# Nanobody design against a DUF4258 domain-containing protein

Target, a DUF4258 domain-containing protein: MSKVTYTEHLRLRLKVRKIPKEYPAKIYENPEQNFFDNAEQRRIAVKKLYYNKKMRNMMIVYDENDGFAEIVTIHPISDEKIVNRVISGRWIKNE

Starting nanobody binder, numbered sequentially along the chain: DVQLVESGGGLVQPGGSLRLSCAASESIFSGNIMAWYRQGPGEQRELVAVITSTGYAGYADSVKGRFTISRDNAKNMVYLLMSNLRPEDTAVYYCNRLGGSPWGQGTQVTVSS

In silico complex, binder last:
């Protein structure tokens, strides 16, 4: 498994948005969906996790190089947005 | 445990219609965004249509207005109603949850005079 680090931005977002600090690594290690964001040139992973009183798709944005992953941000995402990103070709299957 | 069975393909003339069906196991289907893909000869598999568990649907530009995706959550079924078919719709059609693997056998659709 790649070694995982969190950016300062991610650590702050976890604190401010009251997201469990284990969530970004949990999503990275066992994603349900993986994409490449063609607009931002970043990797995306998505997993349903309990957040704010219900199960939600939680997405992370991360970079990965030579067995290391740096997770940049986390936030919930709706099924509608996932569909729209994929249909438009912005998010493509992660290679 | 993982099962995807596509059916309903066949040979049809241009302008014709077909309705594809997909039976999916509970683990693939329940609560997930479901999708139809297709793969033409010598081509990569491409996304055709998607539908959320609540029925919100999206379509590739090439099929918008001609194809309709639907789902029956009680039966774990996904459907693709294809109308006004064109020769370029010729492909093996696959269903899966969005981003999922492995794949079923697919169902062949051939549009030819």
């Amino acid at each position: 498994m790649s070694k995982v680090t969190y950016t300062e931005h991610l650590r702050l977002r976890l604190k401010v948005r009251k997201i469990p600090k284990e969530y970004p690594a949990k999503i990275y290690e066992n994603p349900e969906q993986n994409f490449f964001d063609n607009a931002e040139q970043r990797r995306i992973a998505v997993k349903k996790l309990y957040y704010n009183k219900k199960m939600r798709n939680m997405m992370i944005v991360y970079d990965e190089n030579d067995g290391f992953a740096e997770i940049v941000t986390i936030h919930p995402i709706s099924d509608e947005k996932i569909v729209n990103r994929v249909i438009s070709g912005r998010w493509i299957k992660n290679e | 445990d993982v099962q995807l069975v596509e059916s309903g393909g066949g040979l049809v003339q241009p302008g014709g219609s077909l309705r594809l069906s997909c039976a999916a196991s509970e683990s693939i289907f329940s609560g997930n965004i479901m999708a139809w893909y297709r793969q033409g000869p010598g081509e990569q598999r491409e996304l055709v249509a998607v539908i959320t568990s609540t029925g919100y649907a999206g379509y590739a530009d090439s099929v918008k207005g001609r194809f309709t995706i639907s789902r029956d959550n009680a039966k774990n079924m996904v459907y693709l109603l294809m109308s006004n078919l064109r020769p370029e719709d010729t492909a093996v059609y696959y269903c899966n949850r969005l981003g999922g693997s492995p794949w079923g056998q697919g169902t062949q659709v051939t549009v030819s005079s």

All structures and changes in binding described here are computed predictions, not measurements.

Trial 1. Tyr59Arg replaces an aromatic residue in the binder's CDR2 that only grazes Ile87 of the target. With the edit introduced, the predicted affinity of the binder for the target holds steady. Arg59 brushes Ile87 just as lightly, so this position probably lies at the rim of the interface, where trading a ring for a positive charge matters little. The starting design remains the parent sequence, on which the next edit is made.

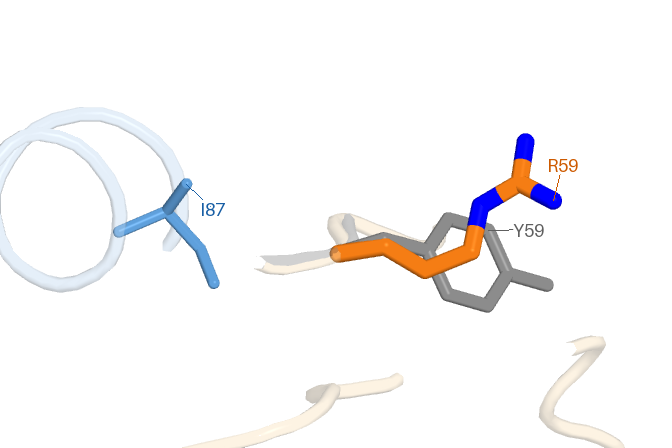
Tyr59Arg beside target Ile87, with the old side chain in gray, the new one in orange and the target's residues in blue. Here and below, any dashes link polar atoms that lie close in one sampled model; the text counts only contacts that most of the models share.

Trial 2. Ile33His+Tyr56His changes two binder residues that face one target helix. Ile33, in CDR1, rests against the target's Asp79, Ile82 and Val83, while Tyr56, in CDR2, lies on Glu80 and Val83 and hydrogen-bonds to Asn84. The predicted effect on affinity is strongly detrimental. The variant cannot be placed reliably on the target. Histidine is more polar than either original residue and may cover the greasy patch around target Val83 poorly, though the two edits cannot be judged separately. Neither is kept.

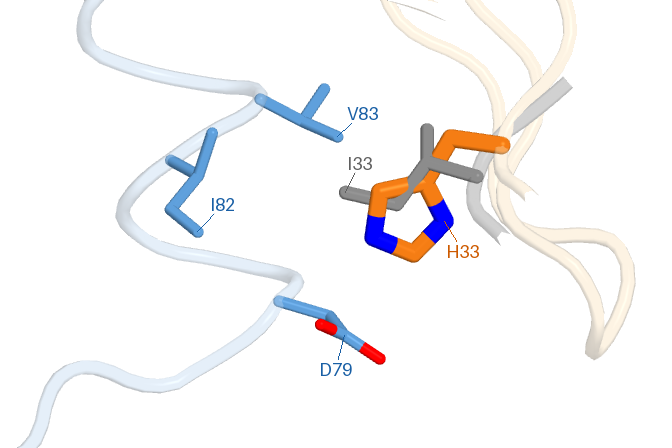
Ile33His, shown with target Asp79, Ile82 and Val83.

Trial 3. Gly31Trp+Thr52Tyr puts aromatic rings at two compact binder positions. Gly31, in CDR1, makes a backbone hydrogen bond to the target's Lys48, and Thr52, in CDR2, sits against the target's Asp79. In terms of binding the target, the pair presumably makes the binder far inferior to the parent sequence. No dependable binding arrangement emerges. Crowding at either site, or both, is a plausible cause, and both edits are dropped.

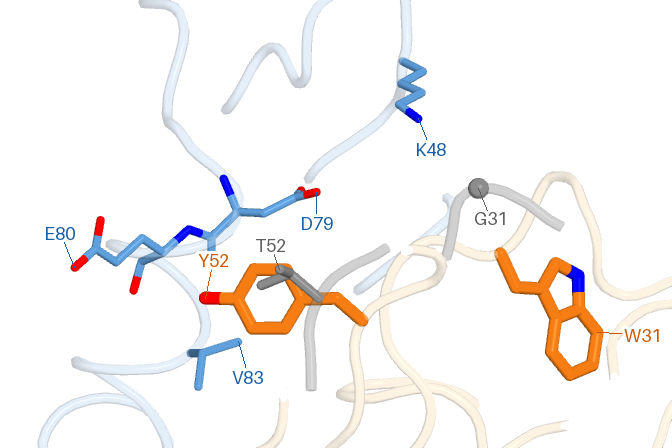
Gly31Trp+Thr52Tyr, shown with target Lys48, Asp79, Glu80 and Val83.

Trial 4. Gly31Gln adds a flexible, neutral side chain where the binder's CDR1 backbone bonds to target Lys48. With this edit in place, the modelled affinity is essentially unchanged. Gln31 preserves the backbone hydrogen bond and adds no other contact. The position evidently does not require glycine, but glutamine seems to find nothing useful to do there. The parent sequence keeps Gly31.

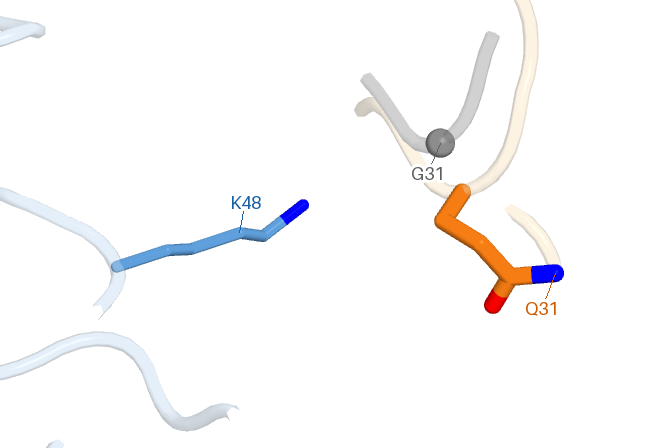
Gly31Gln, shown with target Lys48.

Trial 5. Leu98Lys alters the binder's CDR3, where the leucine makes a hydrophobic contact with Val86 on the target helix. The expected effect on affinity is severely detrimental, and the position of the binder on the target becomes uncertain. Lysine has a long hydrocarbon stem, but its charged tip needs water or an acidic partner, and a valine surface offers neither. This single edit suggests that Leu98 is an important nonpolar anchor, and the leucine stays.

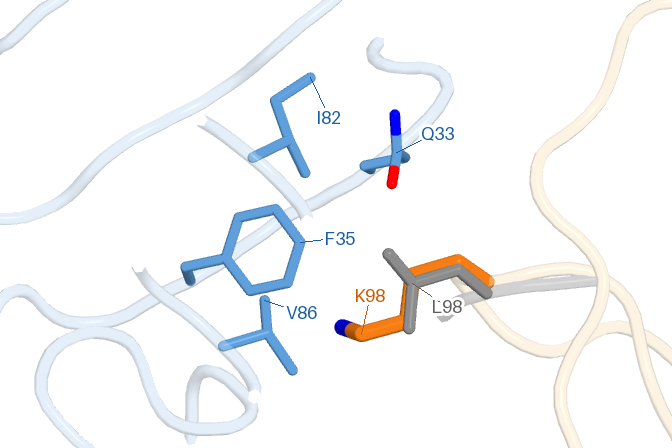
Leu98Lys laid onto the pose of the parent sequence, with target Gln33, Phe35, Ile82 and Val86.

Trial 6. Tyr56Trp enlarges the CDR2 ring that covers the target's Glu80 and Val83 and hydrogen-bonds to its Asn84. For binding the target, the edit presumably leaves the binder inferior to the parent sequence. Trp56 makes no consistent contact with the target. The larger double ring may fit awkwardly against this stretch of helix, so the extra hydrophobic surface goes unused. The edit is not carried forward.

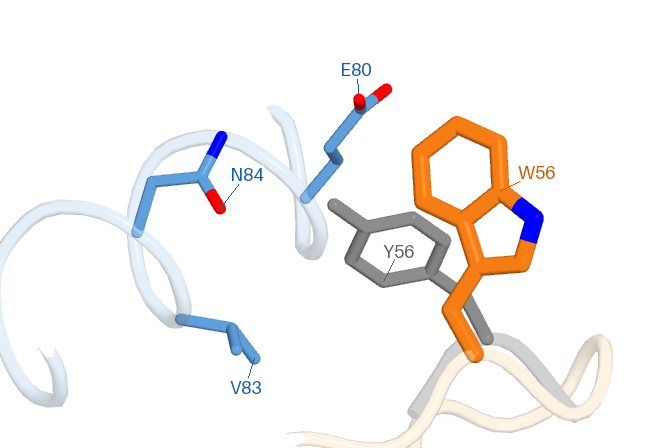
Tyr56Trp, shown with target Glu80, Val83 and Asn84.

Trial 7. Gly58Leu adds a branched hydrophobic side chain at a CDR2 position that makes only glancing contact with the target's Val83 and Ile87. With the edit introduced, predicted affinity falls. Leu58 does settle against both residues, and in CDR3 the binder's Arg97 meets target Glu32 while the Leu98 backbone bonds to target Gln33. However, binder Tyr56 loses its contact with Val83 and its hydrogen bond to Asn84, and binder Arg45 comes close to the like-charged target Lys93. The leucine may fill the gap at the price of shifting the binder, with costs that outweigh the local gain. Gly58 is retained.

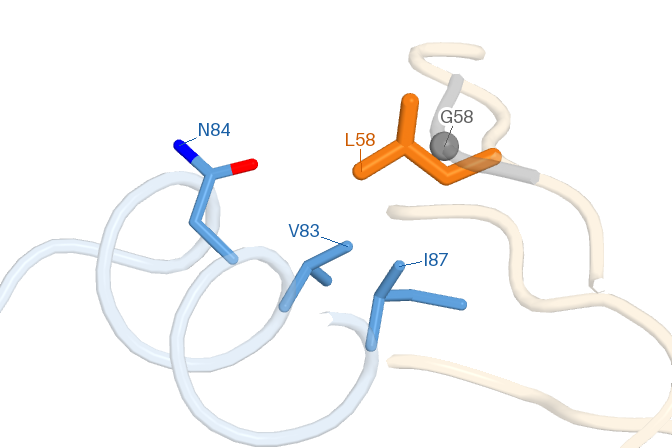
Gly58Leu, shown with target Val83, Asn84 and Ile87.

Trial 8. Thr52Arg+Tyr56Ala lengthens the binder residue that touches target Asp79 and removes the ring that meets target Glu80, Val83 and Asn84. The computed effect on affinity is strongly detrimental. The variant has no well-defined placement on the target. Arginine might seem a natural partner for the acidic start of the helix, but it could be too long for the space threonine occupies, and alanine gives up most of the tyrosine's surface. Either could be responsible, and both are discarded.

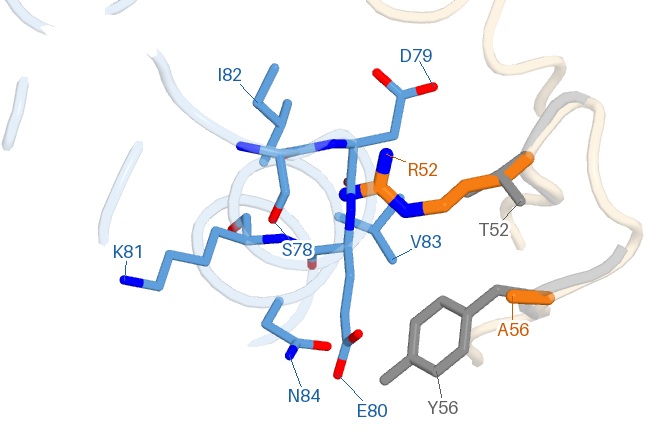
Thr52Arg+Tyr56Ala laid onto the pose of the parent sequence, with the target stretch from Ser78 to Asn84.

Trial 9. Ile33Val+Tyr59Trp trims one carbon from the CDR1 residue lying against target Asp79, Ile82 and Val83, and enlarges the CDR2 residue that skims target Ile87. In terms of binding, the pair presumably makes the binder inferior to the parent sequence. The way the variant sits on the target is unclear. Position 59 accepts arginine in trial 1, which casts some suspicion on the shorter reach of Val33, but a bulky tryptophan could cause trouble of its own. The parent sequence is unchanged.

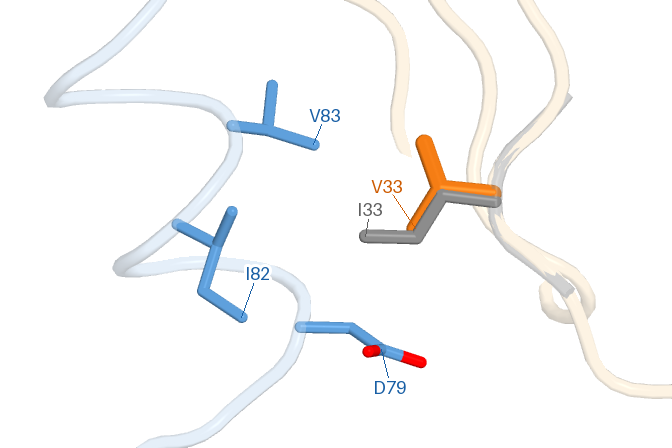
Ile33Val, shown with target Asp79, Ile82 and Val83.

Trial 10. Gly58Gln places a neutral polar side chain at the CDR2 position where glycine lightly touches target Val83 and Ile87. With the edit introduced, predicted affinity rises. Gln58 lies against both residues, and CDR3 gains two hydrogen bonds to a target strand: one from the binder's Leu98 backbone to Gln33, the other between the backbones of binder Gly99 and target Asn34. Leucine reaches the same two helix residues in trial 7, but here Tyr56 keeps its contacts. Glutamine's slimmer, more flexible stem probably fills the gap with less disturbance, while its amide can remain in water. This variant becomes the parent sequence.

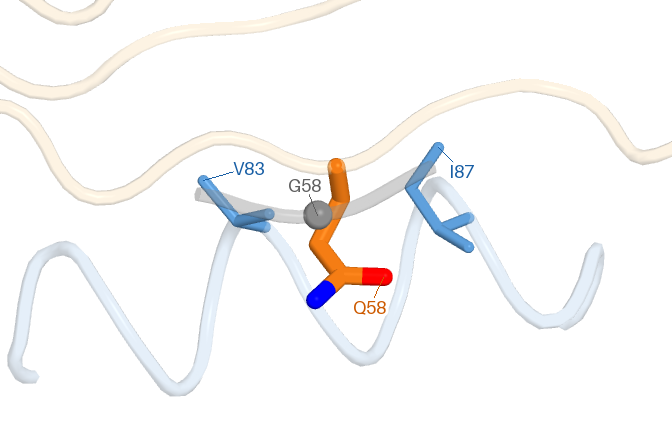
Gly58Gln, shown with target Val83 and Ile87.

Trial 11. Val50Tyr swaps a small hydrophobic residue in the binder's CDR2, seated against target Val83 and Ile87, for a large aromatic one. The predicted effect on affinity is highly detrimental, and no trustworthy arrangement of the complex is found. Valine already reaches the helix, so a tyrosine probably has too little room and holds the two surfaces apart. The edit is rejected.

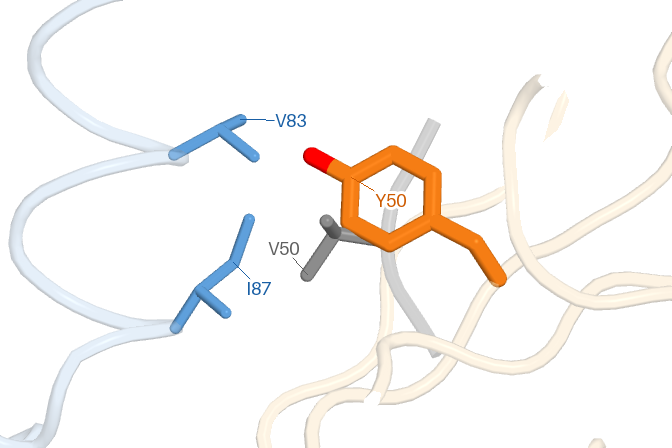
Val50Tyr, shown with target Val83 and Ile87.

Trial 12. Gly31Tyr introduces a ring at the CDR1 position whose backbone bonds to target Lys48. As a partner for the target, the variant is presumably inferior to the parent sequence. Tyr31 keeps the hydrogen bond and also leans on Lys48, so the contacts do not explain the decline. Since glutamine is tolerated in trial 4, any cost may lie in the ring's bulk or rigidity more than in the loss of glycine. Gly31 stays.

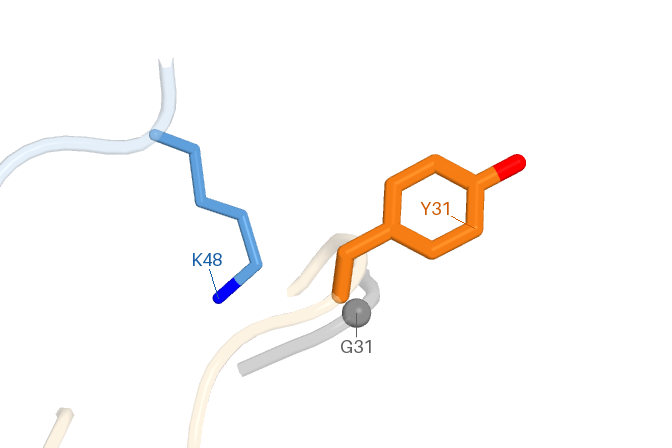
Gly31Tyr, shown with target Lys48.

Trial 13. Tyr56Phe removes just the hydroxyl from the binder residue that contacts target Glu80 and Val83 and hydrogen-bonds to Asn84. With this edit introduced, the computed affinity holds about steady. Phe56 has no persistent contact with the target, which suggests that the Asn84 bond is dispensable in this parent sequence. Tryptophan also loses these contacts in trial 6, on the earlier parent sequence, yet fares worse, so ring size may matter more than the hydroxyl. Tyr56 is retained.

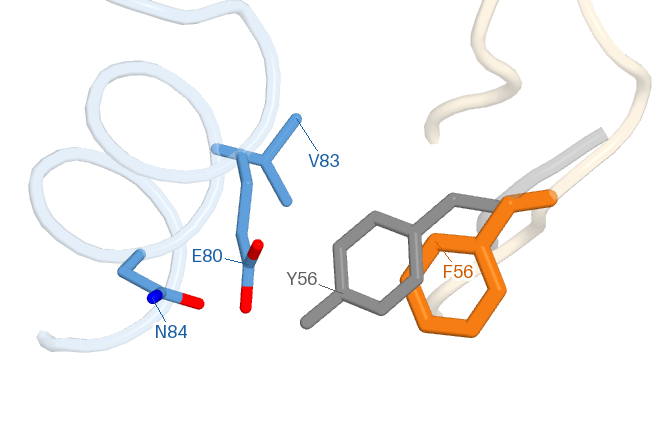
Tyr56Phe, shown with target Glu80, Val83 and Asn84.

Trial 14. Thr52Gln+Gly99Asn introduces two amide side chains into the binder. Thr52 touches target Asp79, and Gly99, in CDR3, shares a backbone-to-backbone hydrogen bond with target Asn34. The expected effect on affinity is strongly detrimental. The model cannot settle on how the variant binds. Every variant with a larger residue at position 52 has fared badly, hinting at limited space, but each carries a second edit, and here Asn99 could equally upset the fit against the strand. Neither edit is kept.

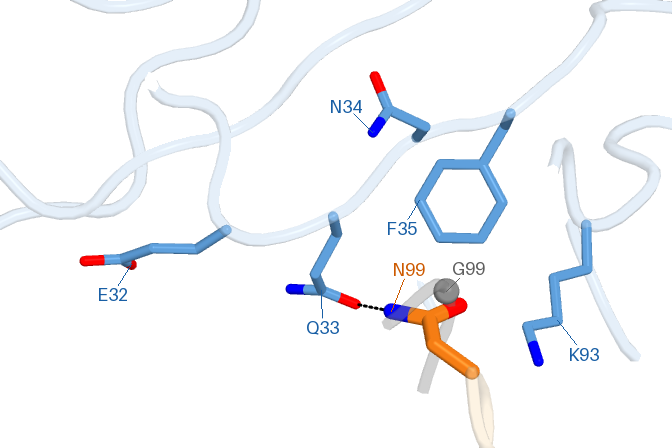
Gly99Asn, shown with target Glu32, Gln33, Asn34, Phe35 and Lys93.

Trial 15. Gly31Arg+Tyr59Phe adds a positive charge where the binder's backbone bonds to target Lys48, and takes the hydroxyl off the residue grazing target Ile87. In terms of binding the target, the pair presumably makes the binder inferior to the parent sequence. Arg31 keeps the backbone bond and lies against Lys48, while Phe59 still only brushes Ile87. Near the target's C-terminus, the binder's Gly100 backbone bonds to Lys93, and binder Trp103 touches Lys93 and bonds to Glu95. Repulsion between Arg31 and Lys48 could outweigh these additions, although the edits are not tested apart. Both are dropped.

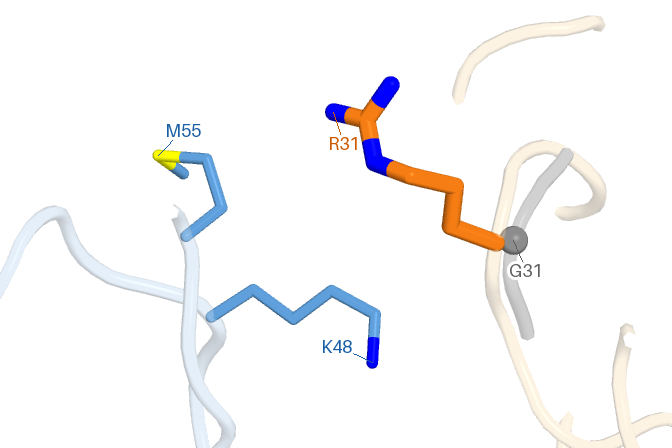
Gly31Arg, shown with target Lys48 and Met55.

Trial 16. Val50Pro+Gly99Ala changes the CDR2 residue seated on target Val83 and Ile87 and the CDR3 residue whose backbone pairs with target Asn34. With the pair introduced, predicted affinity rises. Pro50 keeps both helix contacts, and Ala99 rests against target Gln33 and Phe35 in place of the backbone bond. The binder's framework Leu47 gains contact with target Val86 and Ile87, and its Thr52 with target Glu80, while its Leu98 loses the bond to Gln33 and a contact with Phe35. Compact, nonpolar residues may let the binder sit more snugly, and both restrict backbone motion, but the gain cannot be assigned to either alone. Both join Gln58 in the new parent sequence.

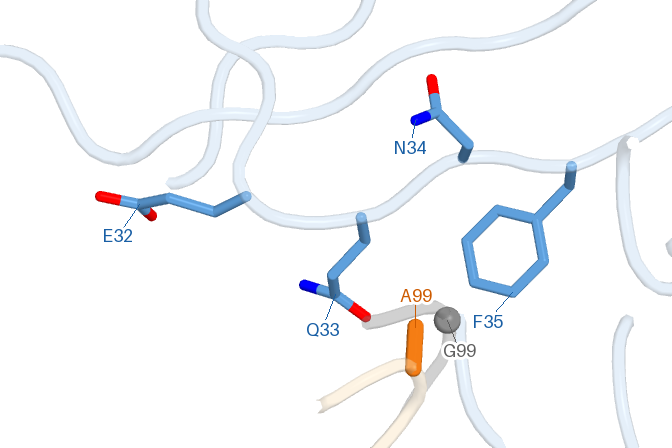
Gly99Ala, shown with target Glu32, Gln33, Asn34 and Phe35.

Trial 17. Ala99Ile enlarges the binder's CDR3 side chain that touches target Gln33 and Phe35. No appreciable effect on affinity is expected. Ile99 keeps both contacts and also reaches target Lys93, but binder Leu47 loses touch with target Val86, and binder Arg97 loses its hydrogen bond to the backbone of target Glu32. The gains and losses plausibly cancel, and Ala99 stays.

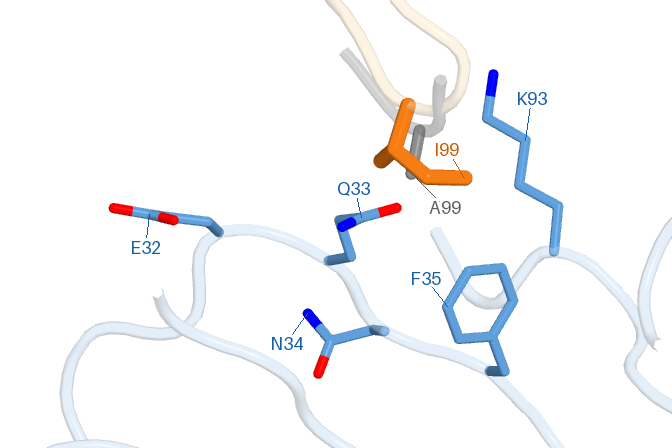
Ala99Ile, shown with target Glu32, Gln33, Asn34, Phe35 and Lys93.

The best design overall is that of trial 16, carrying Val50Pro+Gly58Gln+Gly99Ala. It is predicted to bind far better than the starting design, with moderate confidence in the modelled interface.

Final sequence: DVQLVESGGGLVQPGGSLRLSCAASESIFSGNIMAWYRQGPGEQRELVAPITSTGYAQYADSVKGRFTISRDNAKNMVYLLMSNLRPEDTAVYYCNRLAGSPWGQGTQVTVSS

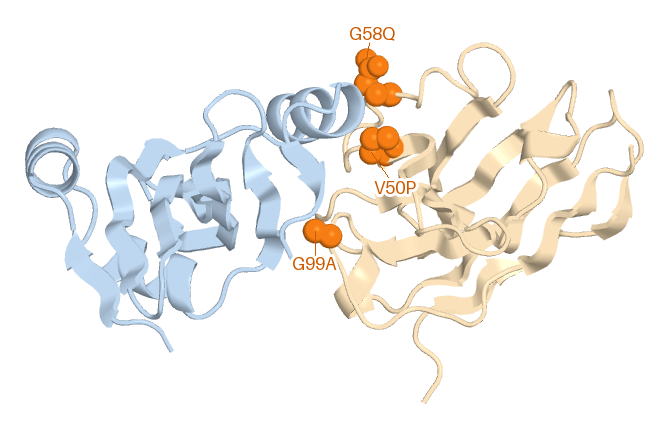
The whole final complex, with the target in pale blue, the binder in pale orange and the side chains that differ from the start as orange spheres.

The predictions favor a binder that covers the hydrophobic face of the target helix, made of Ile82, Val83, Val86 and Ile87, with closely fitting side chains. Binder Ile33, Leu47, Pro50 and Leu98 supply the nonpolar surface, with a compact residue preferred at 50 and a hydrophobic one at 98. At binder position 58, flexible glutamine is favored over both glycine and leucine. The helix's polar residues Asp79, Glu80 and Asn84 are met by binder Thr52, Thr54 and Tyr56, with Thr54 hydrogen-bonding to Glu80. Threonine is the safest choice at 52, and tyrosine or phenylalanine serves at 56.

On the target's strands, the predictions favor a nonpolar residue at binder position 99 against Gln33 and Phe35, where alanine is enough. Hydrogen bonds from binder Arg97 to the target's Glu32 backbone and from the binder's Gly31 backbone to target Lys48 complete the interface. Single edits argue against tyrosine at binder positions 31 and 50, tryptophan at 56, leucine at 58 and lysine at 98. Paired edits suggest, less firmly, avoiding changes to Ile33, larger residues at 52 and a positive charge beside target Lys48. Added contacts alone are a poor guide, since several variants gain them with no improvement in predicted binding.